# Reading a nanobody's interface with a RelE/ParE family toxin

The surface this nanobody covers is mostly helical, bordered by strands and loops, and mixes hydrophobic side chains with charged ones. It belongs to a type II toxin-antitoxin system RelE/ParE family toxin from Roseospira navarrensis. All structures and binding effects described here are computed, and none are measured.

Target sequence: MRGRGRSRRSPVAESALRWASPALKALKAMPNPVRETVSFALVQARMGLTHLKAKPMKGLGPGVFEVALTHKGDAYRLIYTTRVEGVVFVAHCFVKKSTSGIKTPKHIIDAAEQRLKNF

Starting nanobody: QVQLVESGGGLVQAGGSLRLSCAASESLSRFLLVGWFRQAPGPEREFVATIFLSGGRTYYRNSVKGRFTISRDNAKNTVYLQMNNMKPEDTAVYYCAAVGIFNFESNGFTVYWGQGTQVTVSS

A model of the two together, with the target as the first chain:
Amino acid sequence: MRGRGRSRRSPVAESALRWASPALKALKAMPNPVRETVSFALVQARMGLTHLKAKPMKGLGPGVFEVALTHKGDAYRLIYTTRVEGVVFVAHCFVKKSTSGIKTPKHIIDAAEQRLKNF
Amino acid sequence: QVQLVESGGGLVQAGGSLRLSCAASESLSRFLLVGWFRQAPGPEREFVATIFLSGGRTYYRNSVKGRFTISRDNAKNTVYLQMNNMKPEDTAVYYCAAVGIFNFESNGFTVYWGQGTQVTVSS
Repeated sequence: MRGRGRSRRSPVAESALRWASPALKALKAMPNPVRETVSFALVQARMGLTHLKAKPMKGLGPGVFEVALTHKGDAYRLIYTTRVEGVVFVAHCFVKKSTSGIKTPKHIIDAAEQRLKNF
Repeated sequence: QVQLVESGGGLVQAGGSLRLSCAASESLSRFLLVGWFRQAPGPEREFVATIFLSGGRTYYRNSVKGRFTISRDNAKNTVYLQMNNMKPEDTAVYYCAAVGIFNFESNGFTVYWGQGTQVTVSS
């Protein structure tokens, strides 16, 4: 990419997409409409944008977002960060049981936090 | 190599209309979505509208809802952005982007961009 000087008109540079392995495995198992929304949120994040359904996760520090979706009664969550310039890191992707209430369980938050530290 | 060509940009008076076209060199069926993005002098780039090609679902930036409509013509491999009741803040270079279906072997998306088309709204 060294030949791409500032004289070229280009669209926005895209961030690299990185995954915690369990998050990627979970995404592969999600229903198509959920995967579509997750994909669109991540495409926007790679472009430096924030999807309408993405909300900051204040307890995990700046640049960490959660996308919450419902499909056929199940709640799905995506947790990603943009805190490292040039990288979108997907820390967690999971289905939340419908009987768990609306809060993300603490063990999920803790797992996401550990993956964010180690990426 | 997928190529996207935008057209339909230009100068328009406030309150007027333009229709942008994004013609793809391949069938739209290979893409998850096609979207329009814009970049103005000064402000950051922003999302405008997208269409998911499997079911035709659309999403719009709030400031353009009711004024802009995204649509597609699969036979022409083309996605359109109809822009009505245009305002000076709509002035920007408009880019179309096509996003390939997630590739589970590479763990990524391929994003294809057009060259951009200038839209200028005079008061």

Numbering runs sequentially along each chain rather than following an antibody scheme. Every replacement is in the nanobody, and each step is compared with the working design, the best one so far.

## Step 1: F104Q

Q: What is your best estimate of whether F104Q, in CDR3, strengthens, weakens or preserves binding?

A: It roughly preserves it, by this estimate. F104 packs against target K28, whereas the polar glutamine only grazes that lysine. The ring's contact appears dispensable here. The working design keeps F104.

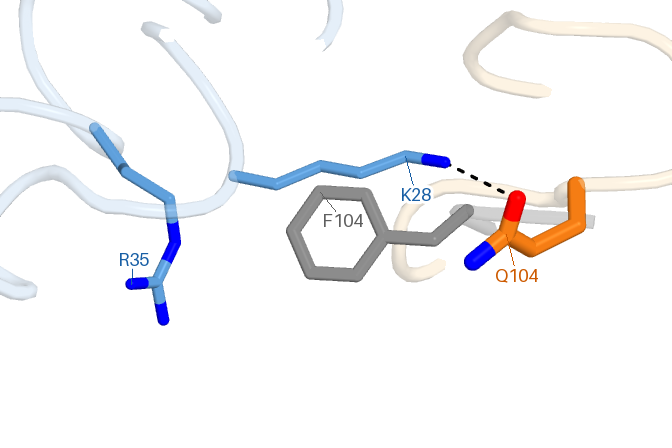
F104Q beside target K28 and R35, with the old side chain gray, the new one orange and target residues blue. In every panel, a dashed line is a polar contact in that particular model; the text follows the consensus of the predictions, so the two can differ.

## Step 2: F109S and V111K

Q: Predict the direction in which F109S and V111K, both in CDR3, shift affinity.

A: Downward; affinity likely drops, and the variant has no reliable pose. F109 lies against target L17, S39, L42 and V43, and forms a backbone hydrogen bond with R46. V111 skims target E14, R46 and M47. Losing the ring or bringing a charge to this partly hydrophobic patch could each be responsible. Neither replacement is kept.

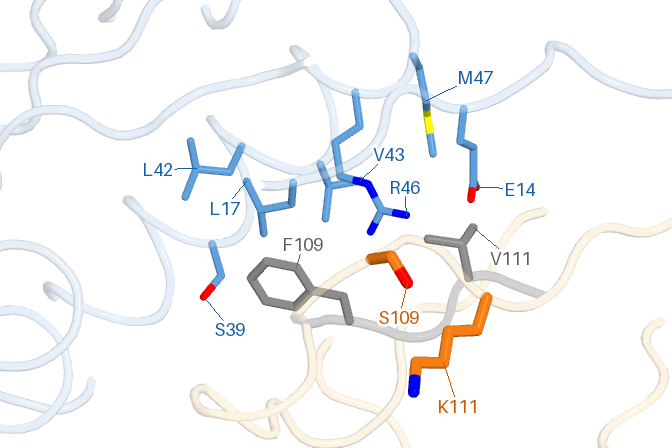
F109S and V111K laid onto the earlier design's pose, near target E14, L17, S39, L42, V43, R46 and M47.

## Step 3: L32R and V111L

Q: How do L32R in CDR1 and V111L in CDR3 change affinity?

A: They probably leave it about unchanged. Position 32 trades packing on target E36 for a positive charge near target R35. L111 reaches target V43, and framework R45 gains a hydrogen bond to the backbone of target A13. Repulsion and added contact may cancel, though the pair cannot be separated. Neither is kept.

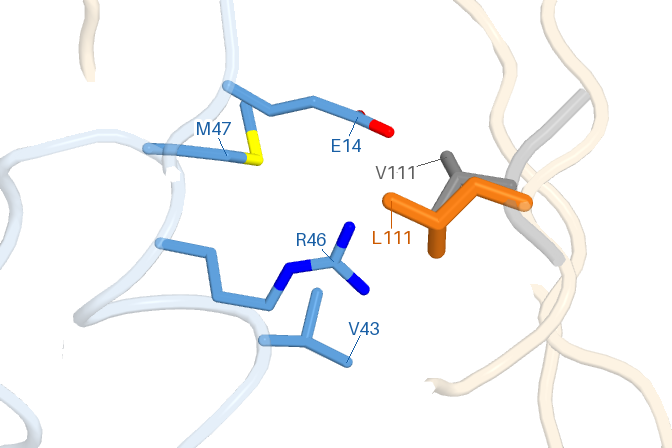
V111L among target E14, V43, R46 and M47.

## Step 4: G108K

Q: Would you estimate that G108K, in CDR3, strengthens, weakens or preserves binding?

A: It weakens it, by this estimate. G108 brushes target L17, and with lysine the model finds no dependable pose. A long, positive side chain may be unwelcome near target R46, which contacts the next nanobody residue. Glycine stays.

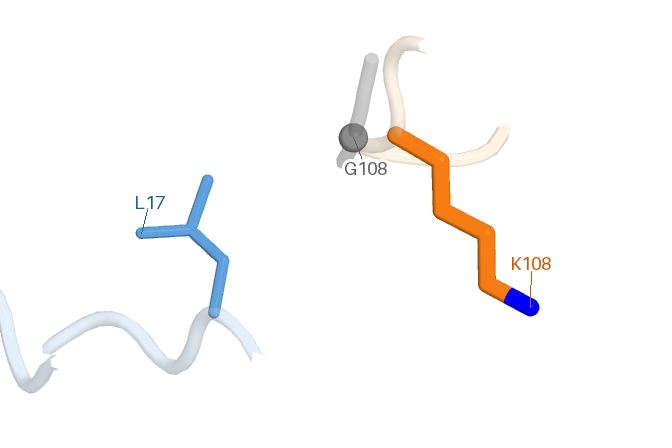
G108K beside target L17.

## Step 5: G55S and F109W

Q: Predict which way G55S in CDR2 and F109W in CDR3 shift affinity.

A: Upward; affinity likely rises. G55 has no steady contact, but serine's hydroxyl hydrogen-bonds to target E36. Tryptophan retains the contacts of F109 and extends to target W19 and L27, plausibly filling the hydrophobic patch more completely. Elsewhere, nanobody R57 gains packing on target P33, while nanobody L32 loses its packing on E36. Either replacement could contribute, and both enter the working design.

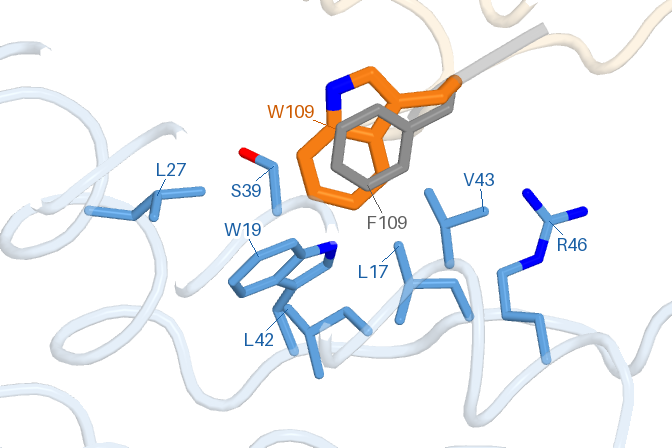
F109W among target L17, W19, L27, S39, L42, V43 and R46.

## Step 6: F52K and W109T

Q: How do F52K in CDR2 and W109T in CDR3 change affinity?

A: They probably lower it sharply, and no trustworthy pose emerges. F52 packs on target E36 and F40, while W109 spans the patch around target L17, W19, L42 and V43. A charged lysine and a small threonine are presumably poor substitutes for these broad rings, although their separate effects are unknown. Both are discarded.

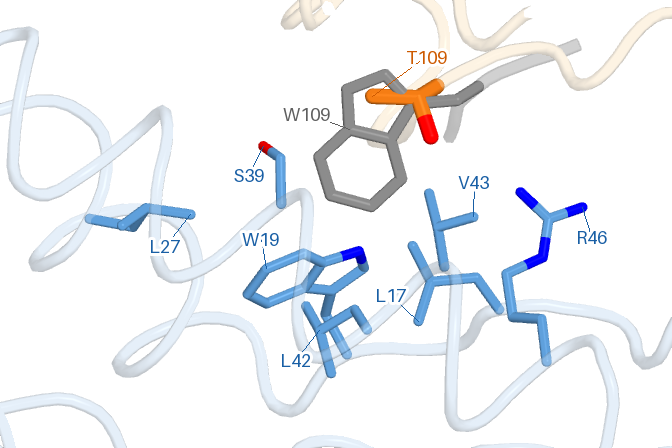
W109T with target L17, W19, L27, S39, L42, V43 and R46.

## Step 7: N107L

Q: By your best estimate, does N107L, in CDR3, strengthen, weaken or preserve binding?

A: It weakens it, by this estimate. The backbone hydrogen bond to target W19 survives, but packing on target L24 disappears, as does that of nanobody R57 on target P33. Leucine is more hydrophobic, yet asparagine's shape or polarity seems to suit this loop better. N107 stays.

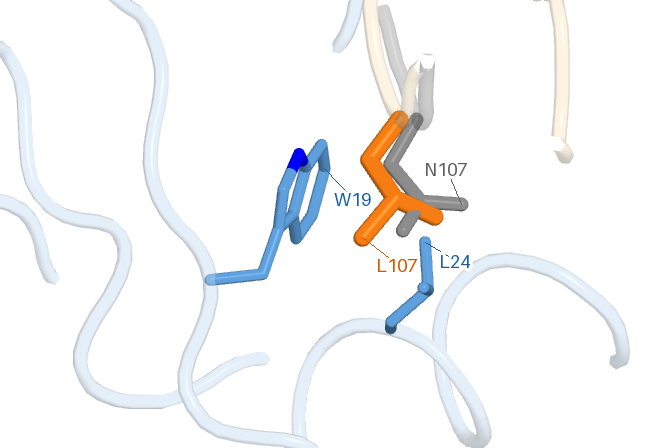
N107L beside target W19 and L24.

## Step 8: R57S and E105R

Q: Predict the direction in which R57S in CDR2 and E105R in CDR3 shift affinity.

A: Neither direction; affinity is likely about unchanged. R57 packs on target P33 and forms a salt bridge with E36, whereas serine only just reaches E36. Position 105 has no steady contact with either side chain. The salt bridge may be worth little, unless E105R masks its loss. The working design is unchanged.

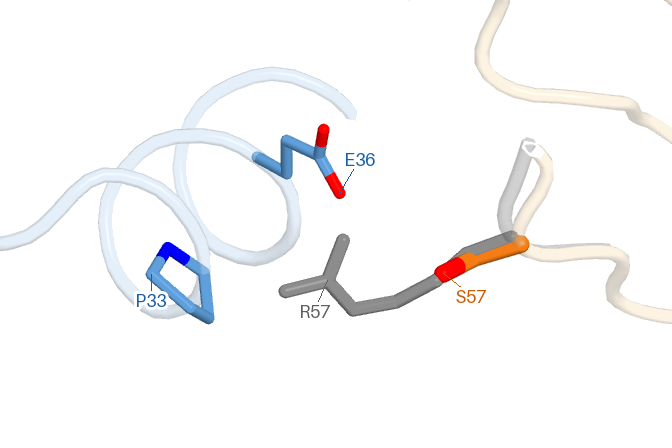
R57S near target P33 and E36.

## Step 9: F102L

Q: How does F102L, in CDR3, change affinity?

A: It probably lowers it. F102 rests on target W19 and L24, while the smaller leucine merely grazes L27. Nanobody N107 also loses its contacts with W19 and L24, and V111 its packing on target M47. The ring may therefore help seat the whole loop. F102 stays.

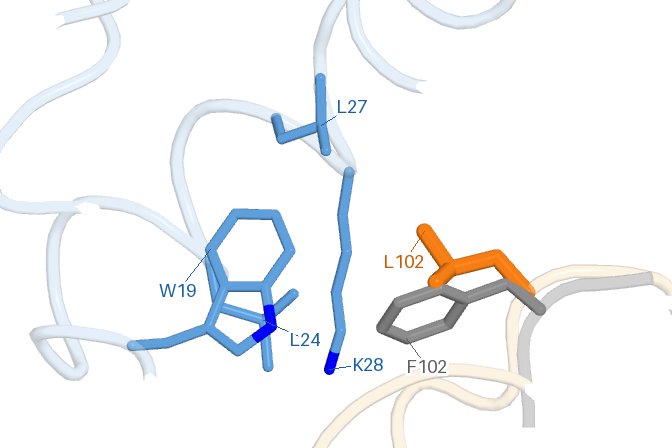
F102L near target W19, L24, L27 and K28.

## Step 10: V111I

Q: What is your best estimate of whether V111I, in CDR3, strengthens, weakens or preserves binding?

A: It strengthens it, by this estimate. In the working design, V111 packs on target E14 and M47, and isoleucine does the same, so the contacts alone do not explain the gain. Its extra carbon may give a closer fit while keeping valine's branch near the backbone. I111 is carried forward.

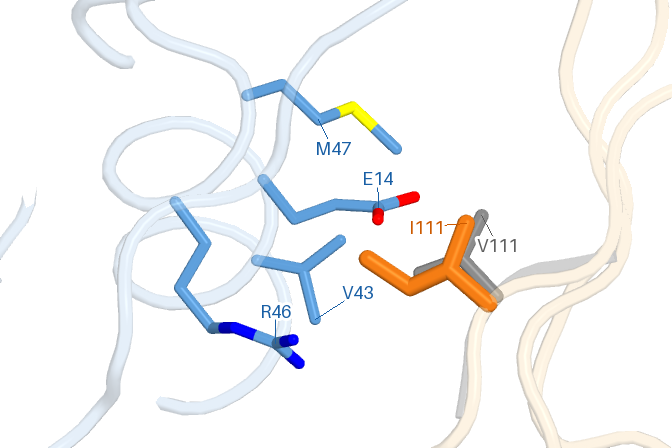
V111I among target E14, V43, R46 and M47.

## Step 11: W109F

Q: Predict which way W109F, in CDR3, shifts affinity.

A: Steeply downward; affinity likely drops a great deal. Phenylalanine keeps target L17, S39 and V43 and the backbone hydrogen bond with R46, but loses W19 and L42. This reversal isolates position 109 and suggests that tryptophan's larger ring system contributes substantially to the gain in step 5. W109 stays.

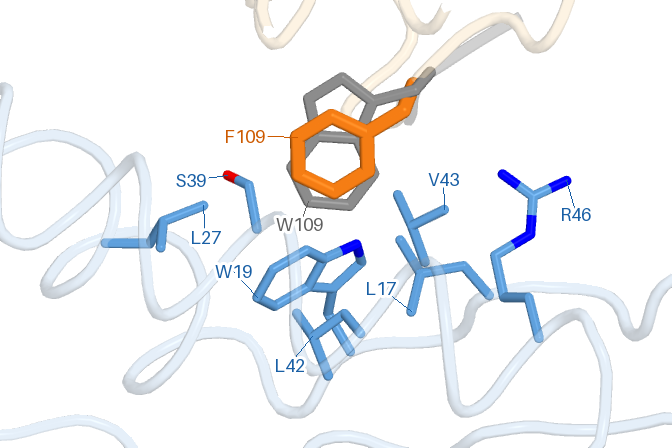
W109F among target L17, W19, L27, S39, L42, V43 and R46.

## Step 12: F104L

Q: How does F104L, in CDR3, change affinity?

A: It probably lowers it. Leucine still packs on target K28, but nanobody L33 loses contact with target F40, and nanobody F102 with target L27. Since glutamine is tolerated in step 1, in an earlier design, the missing ring is an incomplete explanation. Leucine may instead disturb how the loops sit. F104 stays.

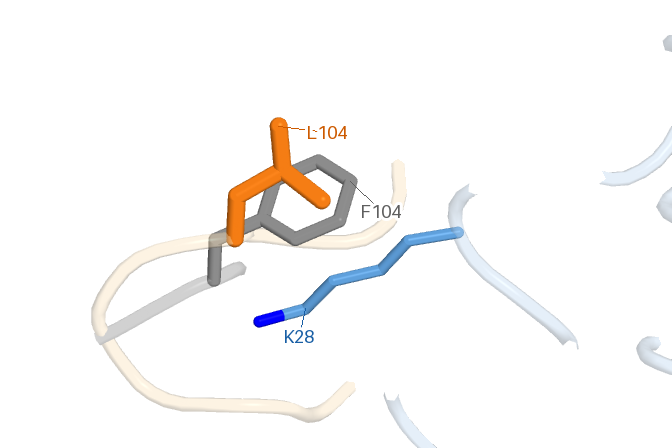
F104L beside target K28.

## Step 13: I111L

Q: Would you estimate that I111L, in CDR3, strengthens, weakens or preserves binding?

A: It weakens it, by this estimate. Both isomers pack on target E14 and M47, so the contacts do not account for the difference. Leucine branches farther from the backbone, and that shape may fit less well. The working design keeps I111.

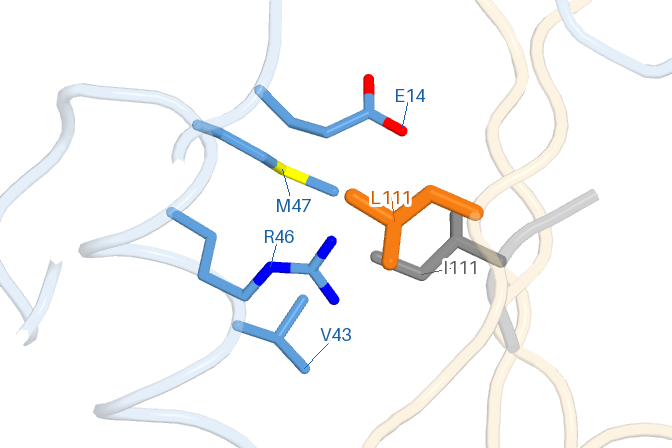
I111L among target E14, V43, R46 and M47.

## Step 14: F52W

Q: Predict the direction in which F52W, in CDR2, shifts affinity.

A: Far downward; affinity likely drops sharply. Tryptophan retains packing on target F40 but loses it on E36. The bulkier ring may be unable to lie against this helix as phenylalanine does, so the enlargement favored at position 109 does not transfer here. F52 stays.

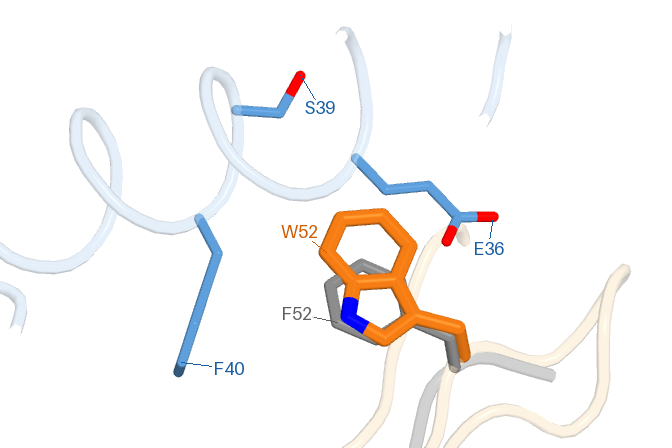
F52W near target E36, S39 and F40.

## Step 15: L32Y

Q: How does L32Y, in CDR1, change affinity?

A: It probably raises it. L32 hardly reaches target S39, whereas tyrosine packs against it, without the positive charge that arginine brings near target R35. The pose also shifts. Framework F37 gains packing on target F40, while nanobody R45, Y95 and F102 lose packing on target V12, P11 and L27, respectively. The benefit may come from the ring, the new seating or both. Y32 joins the working design.

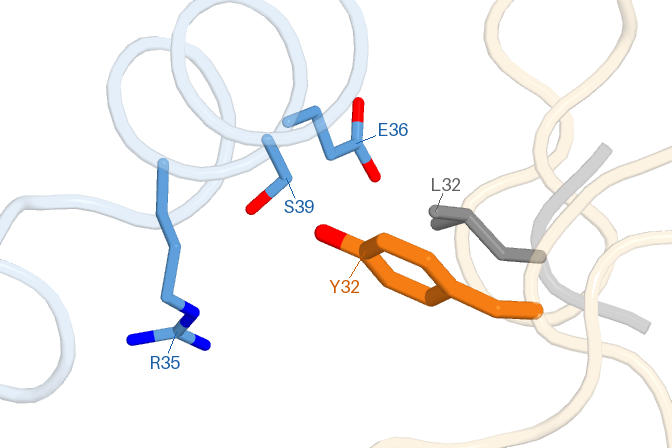
L32Y near target R35, E36 and S39.

## Step 16: G108D

Q: By your best estimate, does G108D, in CDR3, strengthen, weaken or preserve binding?

A: It roughly preserves it, by this estimate. Where glycine only brushes target L17, aspartate packs on L17 and R46 and forms a salt bridge with R46. However, the pose shifts and nanobody W109 loses its packing on target W19, which may offset the gain. Alongside step 4, this suggests that the site tolerates negative charge better than positive. G108 stays.

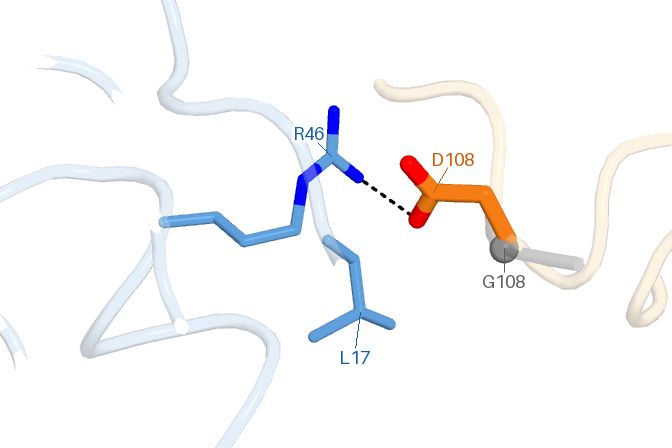
G108D beside target L17 and R46.

## What this target wants from a binder

The best design overall is the working design from step 15, carrying L32Y, G55S, F109W and V111I. It is predicted to bind far better than the starting nanobody, and its modelled interface is confident.

Final nanobody: QVQLVESGGGLVQAGGSLRLSCAASESLSRFYLVGWFRQAPGPEREFVATIFLSSGRTYYRNSVKGRFTISRDNAKNTVYLQMNNMKPEDTAVYYCAAVGIFNFESNGWTIYWGQGTQVTVSS

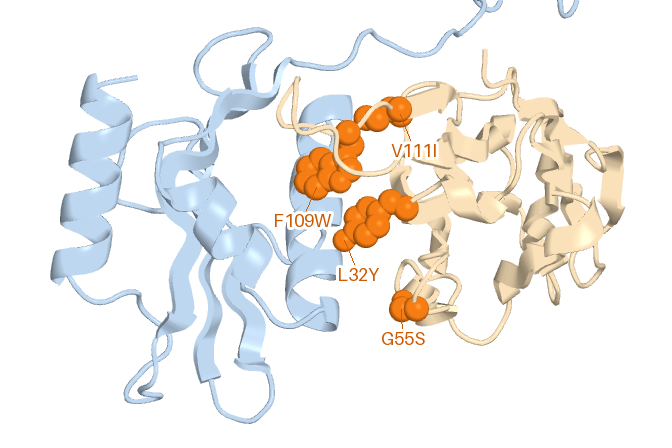
The final complex, with the target pale blue, the nanobody pale orange and side chains that differ from the start as orange spheres.

In CDR3, the predictions favor tryptophan at 109, spread across target L17, W19, S39, L42 and V43. They also favor phenylalanine at 102 and asparagine at 107 against target W19 and L24, and isoleucine at 111 against target E14 and M47.

Along the helix bearing target E36, S39 and F40, they favor phenylalanine at 52 and tyrosine at 32. Serine at 55 adds a hydrogen bond to E36, though its value is never tested alone. Framework F37, F47 and W113 also contact the target but remain unvaried.

The predictions argue against smaller side chains at 102 and 109, tryptophan at 52, lysine at 108, and leucine at 104, 107 or 111. Changes that add or remove a salt bridge make little net difference in these models, which chiefly favor aromatic and hydrophobic side chains shaped to fit each site.